# A nanobody against a bacterial aldolase

The target is 4-hydroxy-2-oxoglutarate aldolase from Cytobacillus firmus, possibly just one domain of it. The site combines a helical face with neighbouring loops and a little strand. The binder is a 112-residue nanobody, numbered sequentially rather than by an antibody scheme.

Target sequence: MQAVDFIKAQVIVAVIREATAENIVPIASALYDGGVKVLEVTAETPGVMAMIEKVRVELGDKVLVGAGTVLGPETARAAIMAGSQFIVSPSLNN

Starting nanobody: EVQLVESGGGLVQAGGSLRLSCVASGITIEDEITAWYRQPPGNERDWVATILEDVTNYADSVKGRFTVSRDNAKNTLYLQMNSLEPEDTATYYCWDNSEDIWGQGTLVTVSS

A model of the two together, with the target as the first chain:
């Protein structure tokens, strides 16, 4: 399963809105054990960058993690620096 | 029409190096989040690296051996692969985040 397929076509993406740095890895691990391997942490979640970083460090290649609801280029840069593998913007009429 | 075209794949001995290219058309690669993925034979497509401007990140399995870069004047994304191992054998794809499109892939075979 690939990032593009995960976001656009055929895979389950877990959108995470109420996690914290303390529980994001247990949540992601449980999702992984259940077959959900793509995680989107919404950018408005407090501590989102730390959560992304922690998932990358602790779960590595097991999961694909990205930032959702990314509204601007500064946030996109920060999310990539934190370890995001993809970025989701809200429905934009581009 | 947005297109991504990969090239540079081939057969290489373990320990060797290759550079893959991905020429983009229909988008300005300088403004994009772009990535490399790879699909080992008989397996799912795996993430390799993502780049936005000068910010990069890498899969743990390739960190320190692979470098993603861009040449904006040529509208081209690169993947420099060093210290290649047989497990790096895969079809390599470039990907554009905003358009959600893939290239056709280029095959890399690393023999022991």
């Amino acid at each position: 399963m690939q990032a593009v397929d995960f976001i656009k076509a055929q895979v389950i993406v877990a959108v995470i809105r109420e996690a914290t740095a303390e529980n994001i890895v247990p949540i992601a691990s449980a999702l992984y054990d259940g077959g959900v391997k793509v995680l989107e942490v919404t950018a408005e979640t407090p501590g989102v960058m730390a959560m992304i970083e922690k998932v990358r460090v602790e779960l590595g290649d097991k999961v694909l993690v990205g930032a959702g609801t990314v509204l601007g280029p500064e946030t996109a840069r920060a999310a990539i620096m934190a370890g995001s593998q993809f970025i989701v913007s809200p429905s934009l009429n581009n | 029409e947005v297109q991504l075209v990969e090239s540079g794949g081939g057969l290489v001995q373990a320990g060797g190096s290759l550079r893959l290219s991905c020429v983009a058309s229909g988008i300005t690669i300088e403004d994009e989040i772009t990535a490399w993925y790879r699909q080992p034979p008989g397996n799912e497509r795996d993430w390799v690296a993502t780049i936005l401007e000068d910010v990069t990140n890498y899969a743990d399995s390739v960190k320190g051996r692979f470098t993603v870069s861009r040449d904006n004047a040529k509208n081209t994304l690169y993947l420099q692969m060093n210290s290649l191992e047989p497990e790096d054998t895969a079809t390599y794809y470039c990907w554009d985040n905003s358009e959600d499109i893939w290239g056709q892939g280029t095959l890399v075979t690393v023999s022991s």

All structures and changes in binding here are computed, not measured. Each variant is compared with its parent, the best design so far. Mutations are always in the nanobody.

## CDR2 and the helical face

The V55→L variant is predicted to bind about as well as its parent. In CDR2, either side chain packs against target R77, I80 and M81, so this largely greasy patch seems to accommodate the extra carbon. Elsewhere, binder E44 gains a salt bridge to target K37, and binder D60 and S61 form backbone hydrogen bonds with target D61, without net benefit. The parent stays.

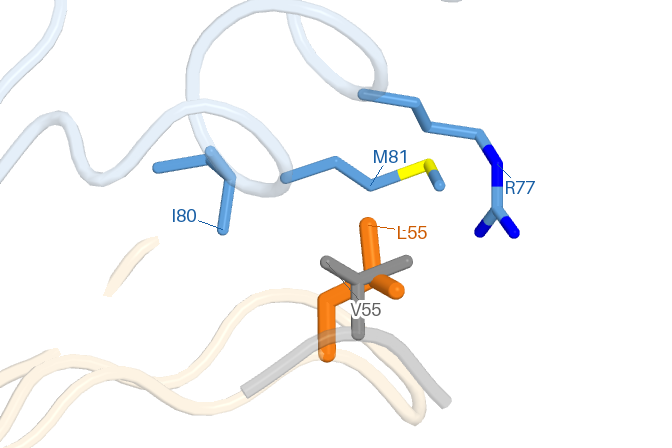
V55→L beside target R77, I80 and M81, with the old side chain gray, the new one orange and target residues blue. Each close-up shows one of several predicted models, with close polar atoms joined by dashes; the text goes by what most predictions agree on, which may be fewer bonds.

The predicted effect of E53→D on binding is a reduction. Both acids form a salt bridge with target R77, and the changes elsewhere look favorable, including binder Y37 packing against target L64. The contacts don't explain the loss, though the shorter aspartate may meet the arginine at a poorer angle.

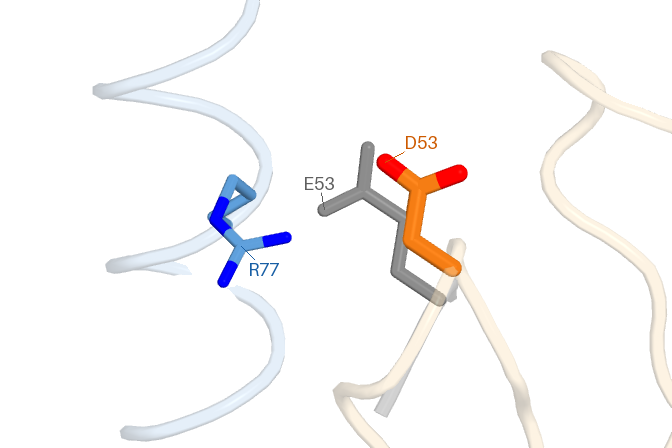
E53→D with target R77.

When E53→N is introduced, the modelled complex is far weaker, and the nanobody has no reliable placement. Asparagine is both shorter and neutral, so it cannot keep the salt bridge to target R77. Taken with the aspartate result, this suggests that charge matters most here and reach also counts.

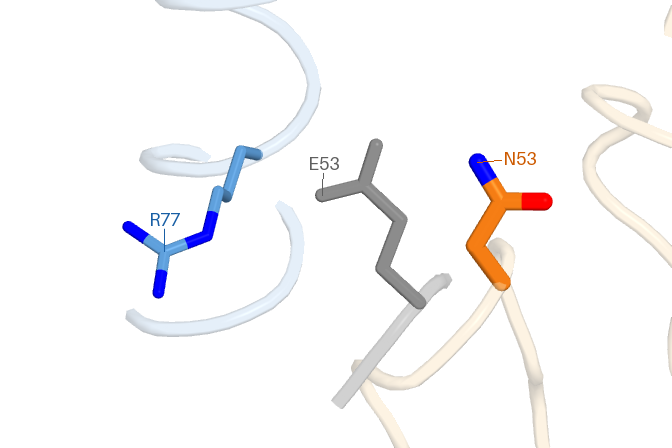
E53→N with target R77.

For predicted binding, L52→I is very harmful. The parent's leucine lies against target A76, R77 and I80, whereas the variant finds no convincing binding mode. Isoleucine is just as hydrophobic but branches nearer the backbone, so the problem is probably shape.

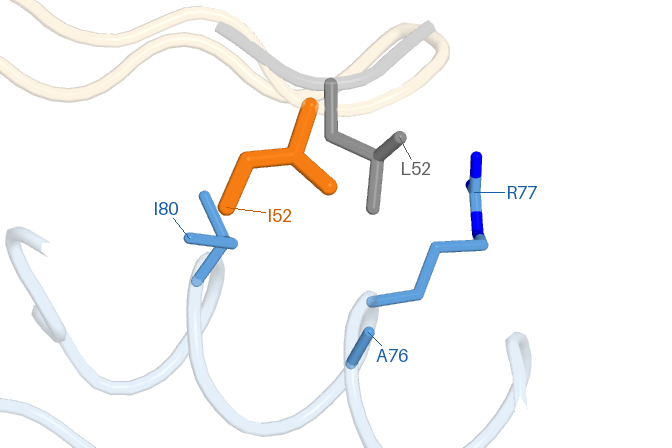
L52→I overlaid on the parent's pose, with target A76, R77 and I80.

N57→D is a large predicted regression from the parent, leaving the pose uncertain. Binder N57 hydrogen-bonds to the backbone of target I80 and S84 and rests against G83. Aspartate is nearly the same shape but cannot donate a hydrogen bond, and likely puts a negative charge beside backbone carbonyls.

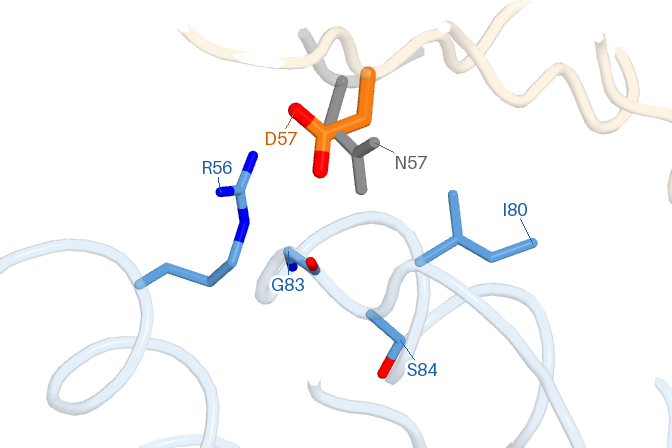
N57→D among target R56, I80, G83 and S84.

## Across the three CDRs

With I33→Q, S98→T and D100→P together, recognition of the target is expected to deteriorate sharply. In the parent, I33 of CDR1 packs against target I87, while in CDR3, D100 lies against target V4 and S98 has no lasting contact. The variant has no dependable pose. A long polar side chain at 33 or a loop-constraining proline could be responsible, but the effects cannot be separated.

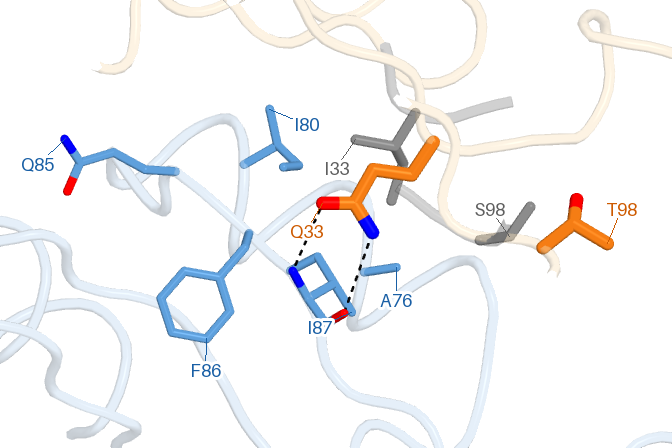
I33→Q and S98→T, with target A76, I80, Q85, F86 and I87.

The variant carrying L52→T, N57→Y and A59→R is predicted to be a much weaker binder, with no settled position on the target. Threonine offers less hydrophobic surface to the helix, and tyrosine replaces the hydrogen-bonding amide with a bulky ring. Arginine adds charge where alanine only grazes target R56 and D61. Any of these could contribute.

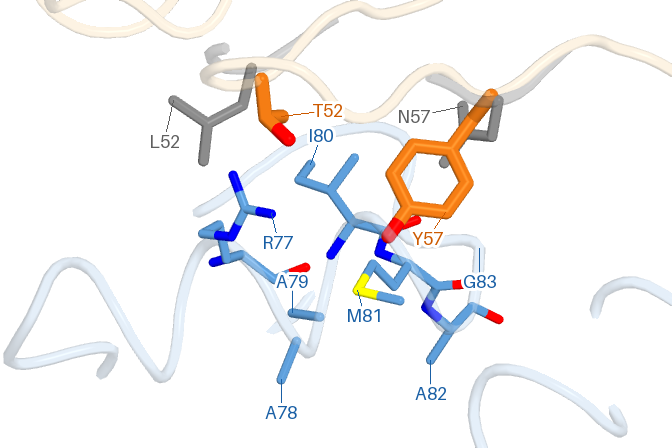
N57→Y and L52→T overlaid on the parent's pose, with target R77 through G83.

The combined effect of V55→F, Y58→W and N97→D is a large reduction in predicted binding, and the pose becomes unreliable. Bigger rings might crowd the patch around target M81 or disturb binder Y58's backbone hydrogen bond to target R56. Aspartate also alters a residue that hydrogen-bonds to the backbone of target I87. This variant cannot apportion the blame.

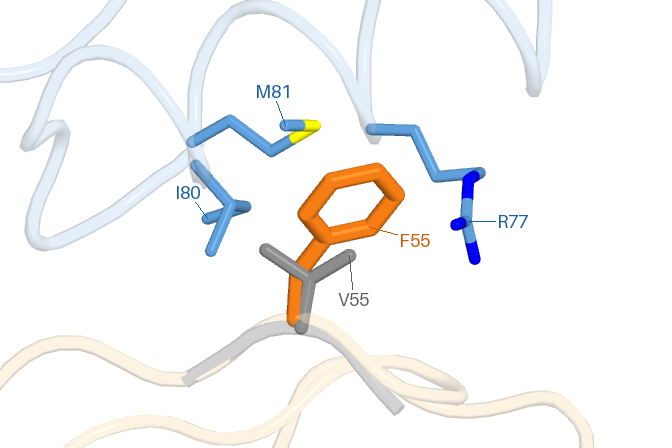
V55→F overlaid on the parent's pose, with target R77, I80 and M81.

With N97→A alone, the computed complex is much weaker and poorly defined. This CDR3 asparagine both packs against target I87 and hydrogen-bonds to its backbone. Alanine has no polar group and little bulk, so it plausibly gives up both interactions.

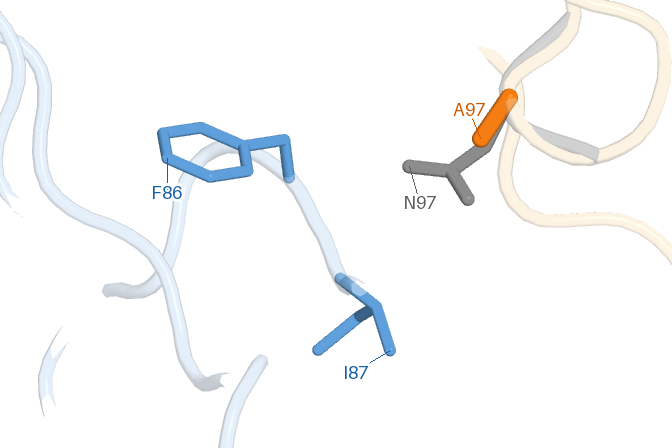
N97→A overlaid on the parent's pose, with target F86 and I87.

Together, V55→D, A59→S and D100→L are very damaging to predicted binding, and no trustworthy pose emerges. A carboxylate looks ill-suited to packing against target I80 and M81, even with R77 nearby. Still, the changes near target R56 and V4, at binder positions 59 and 100 respectively, may share responsibility.

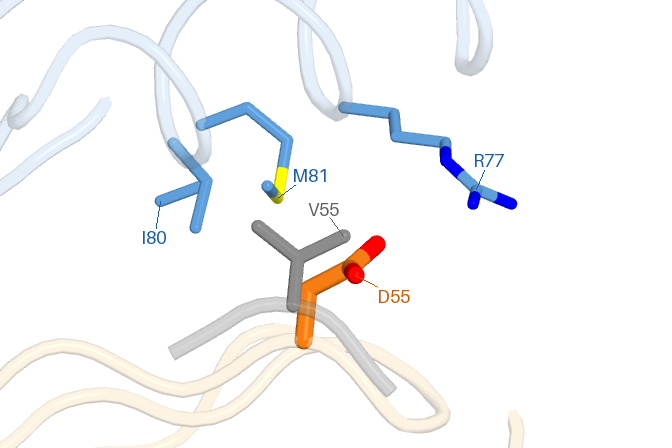
V55→D beside target R77, I80 and M81.

N97→D by itself is a severe predicted regression, again without a credible pose. Aspartate restores the bulk that alanine lacks but not the amide NH₂, so the common requirement seems to be a hydrogen-bond donor for the backbone of target I87. This mutation could by itself account for the loss in the earlier triple that includes it.

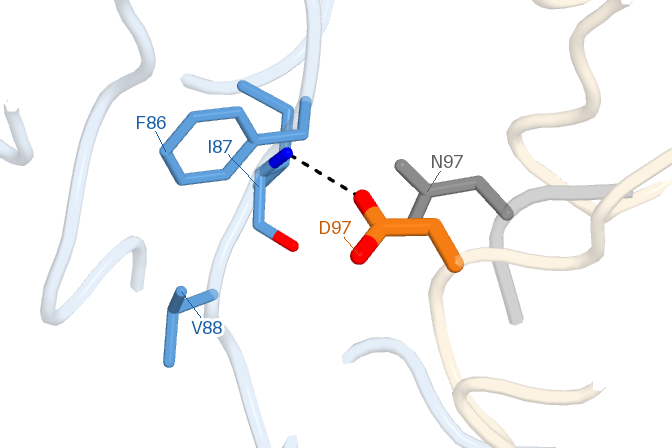
N97→D with target F86, I87 and V88.

Should V55→L, E99→N and D100→N be made together, recognition is predicted to improve. L55 keeps the packing against target R77, I80 and M81. Position 99 has no persistent contact before or after, while 100 leaves target V4 and only brushes D5 and F6. The backbone hydrogen bonds from binder D60 and S61 to target D61 reappear.

Those bonds also accompany V55→L alone, which is neutral, so the gain probably involves the CDR3 changes. Removing negative charge near target D5 might help, but neither mutation is tested separately. All three carry forward into the new parent.

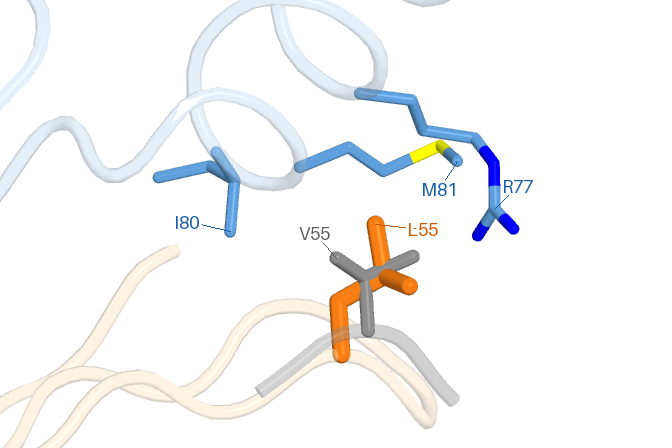
V55→L with target R77, I80 and M81.

## The rim and the CDR2 backbone contacts

The S98→D variant is predicted to be no different from this parent in binding. The serine only skims target L92, and aspartate makes no consistent contact, so little seems to be at stake. S98 is retained.

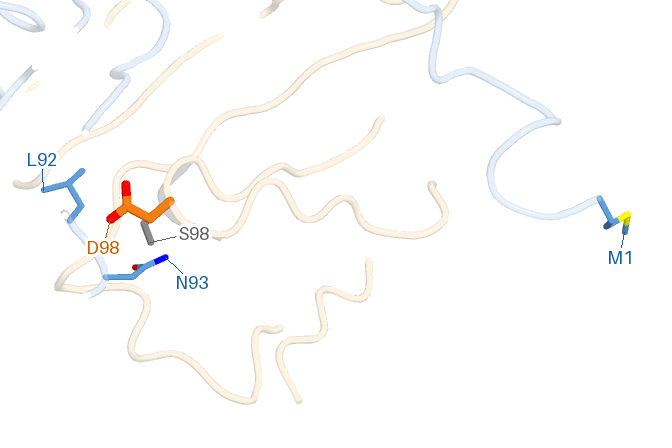
S98→D with target M1, L92 and N93.

The effect of Y58→H is a reduction in computed binding. Binder Y58 makes a backbone hydrogen bond to target R56, whereas histidine hardly reaches that residue. Both have the same backbone atoms, so the tyrosine ring may help by holding this stretch of CDR2 in position.

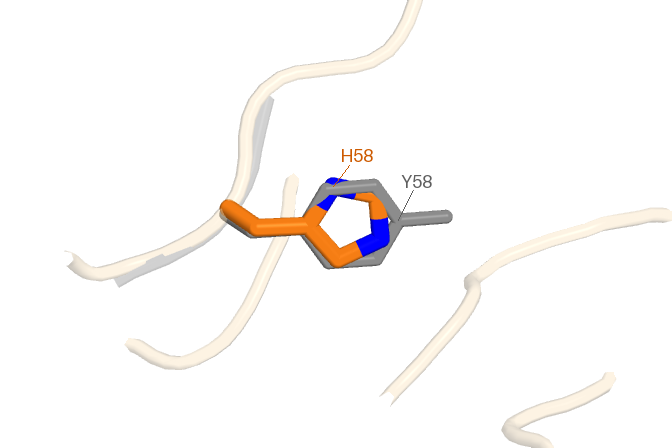
Close-up of Y58→H, with no target residue near enough to draw.

When L52→V, L55→F and A59→F are introduced, the predicted complex is far weaker and its geometry uncertain. Valine shortens the side chain lying against target R77 and I80 and, like isoleucine and threonine, branches close to the backbone. The phenylalanines add bulk near target M81 and near R56 and D61. The result fits a preference for leucine at 52 without isolating it.

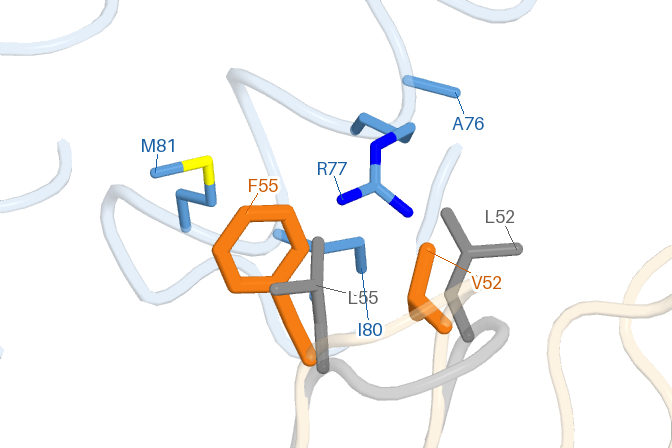
L55→F and L52→V overlaid on the parent's pose, with target A76, R77, I80 and M81.

For predicted binding, I33→T is beneficial. Isoleucine packs against target I87, while the smaller threonine only lightly contacts I80 and I87. Lighter packing doesn't explain a gain, though threonine may leave neighbouring residues more room to settle. T33 carries forward in the new parent.

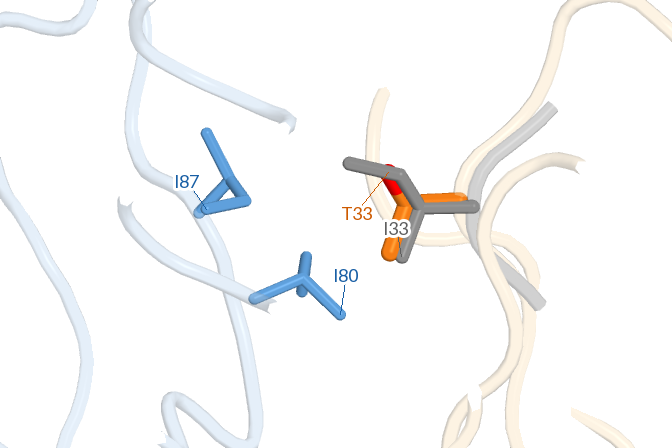
I33→T with target I80 and I87.

N57→Q is a large predicted step back. Glutamine still hydrogen-bonds to the backbone of target I80 and packs against G83, but the bond to S84 is gone. The pose shifts, and binder T50 loses its packing against target Q85. Aspartate has the right length and glutamine the right amide, but the site appears to need both.

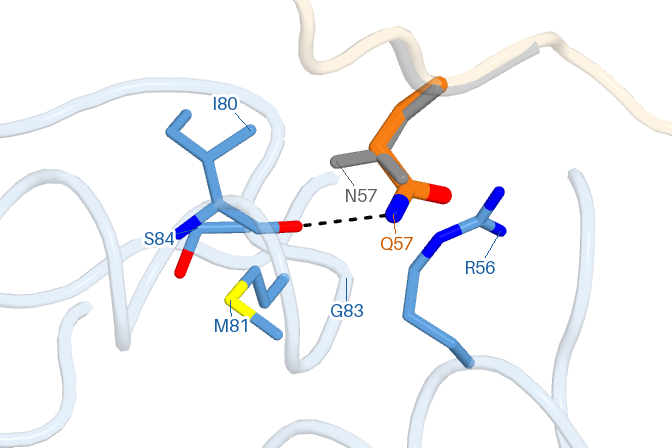
N57→Q among target R56, I80, M81, G83 and S84.

With E32→D, recognition is expected to deteriorate. Neither acid at this CDR1 position keeps a contact with the target, so the interface offers no explanation. An effect on loop conformation is possible, and E32 stays.

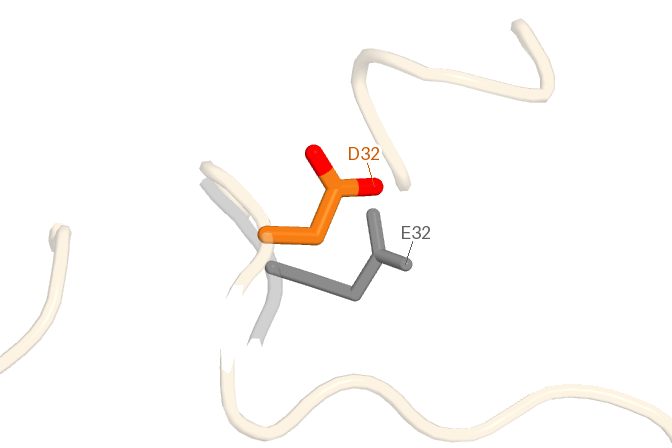
Close-up of E32→D, with no target residue near enough to draw.

## What the site favors

The best design carries I33→T, V55→L, E99→N and D100→N. It is predicted to bind better than the starting nanobody, with a confidently modelled interface.

Final nanobody: EVQLVESGGGLVQAGGSLRLSCVASGITIEDETTAWYRQPPGNERDWVATILEDLTNYADSVKGRFTVSRDNAKNTLYLQMNSLEPEDTATYYCWDNSNNIWGQGTLVTVSS

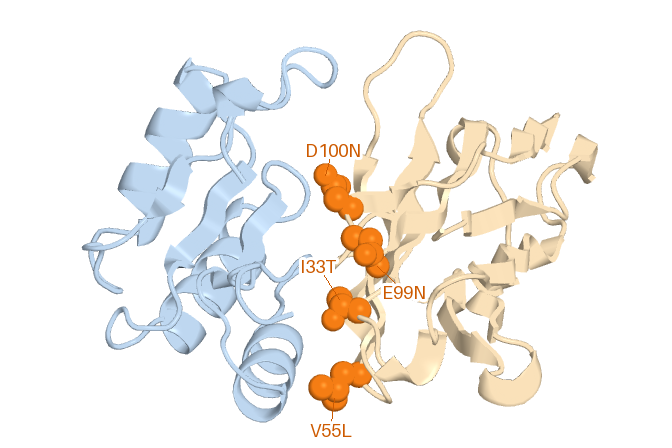
The final complex, with the target pale blue, the binder pale orange and side chains that differ from the start as orange spheres.

The predictions favor a closely fitted CDR2. On the binder, that means leucine at 52 against target A76, R77 and I80, and valine or leucine at 55 against R77, I80 and M81. Glutamate at 53 pairs with target R77 alongside binder D54, and tyrosine is preferred to histidine at 58. Asparagines at 57 and 97 supply hydrogen bonds to exposed target backbone, at I80 and S84 and at I87 respectively.

Other binder contacts are never varied: W47 packs against target R56, L64 and Q85, T50 hydrogen-bonds to the backbone of Q85, and W95 packs against F86. At the rim, the predictions favor threonine over isoleucine at 33, glutamate over aspartate at 32, and asparagines at 99 and 100 in combination with L55.

The changes they argue against most are shortening or neutralizing E53, branching position 52 near the backbone, and replacing the amides at 57 and 97. Even conservative swaps at these positions lower predicted binding.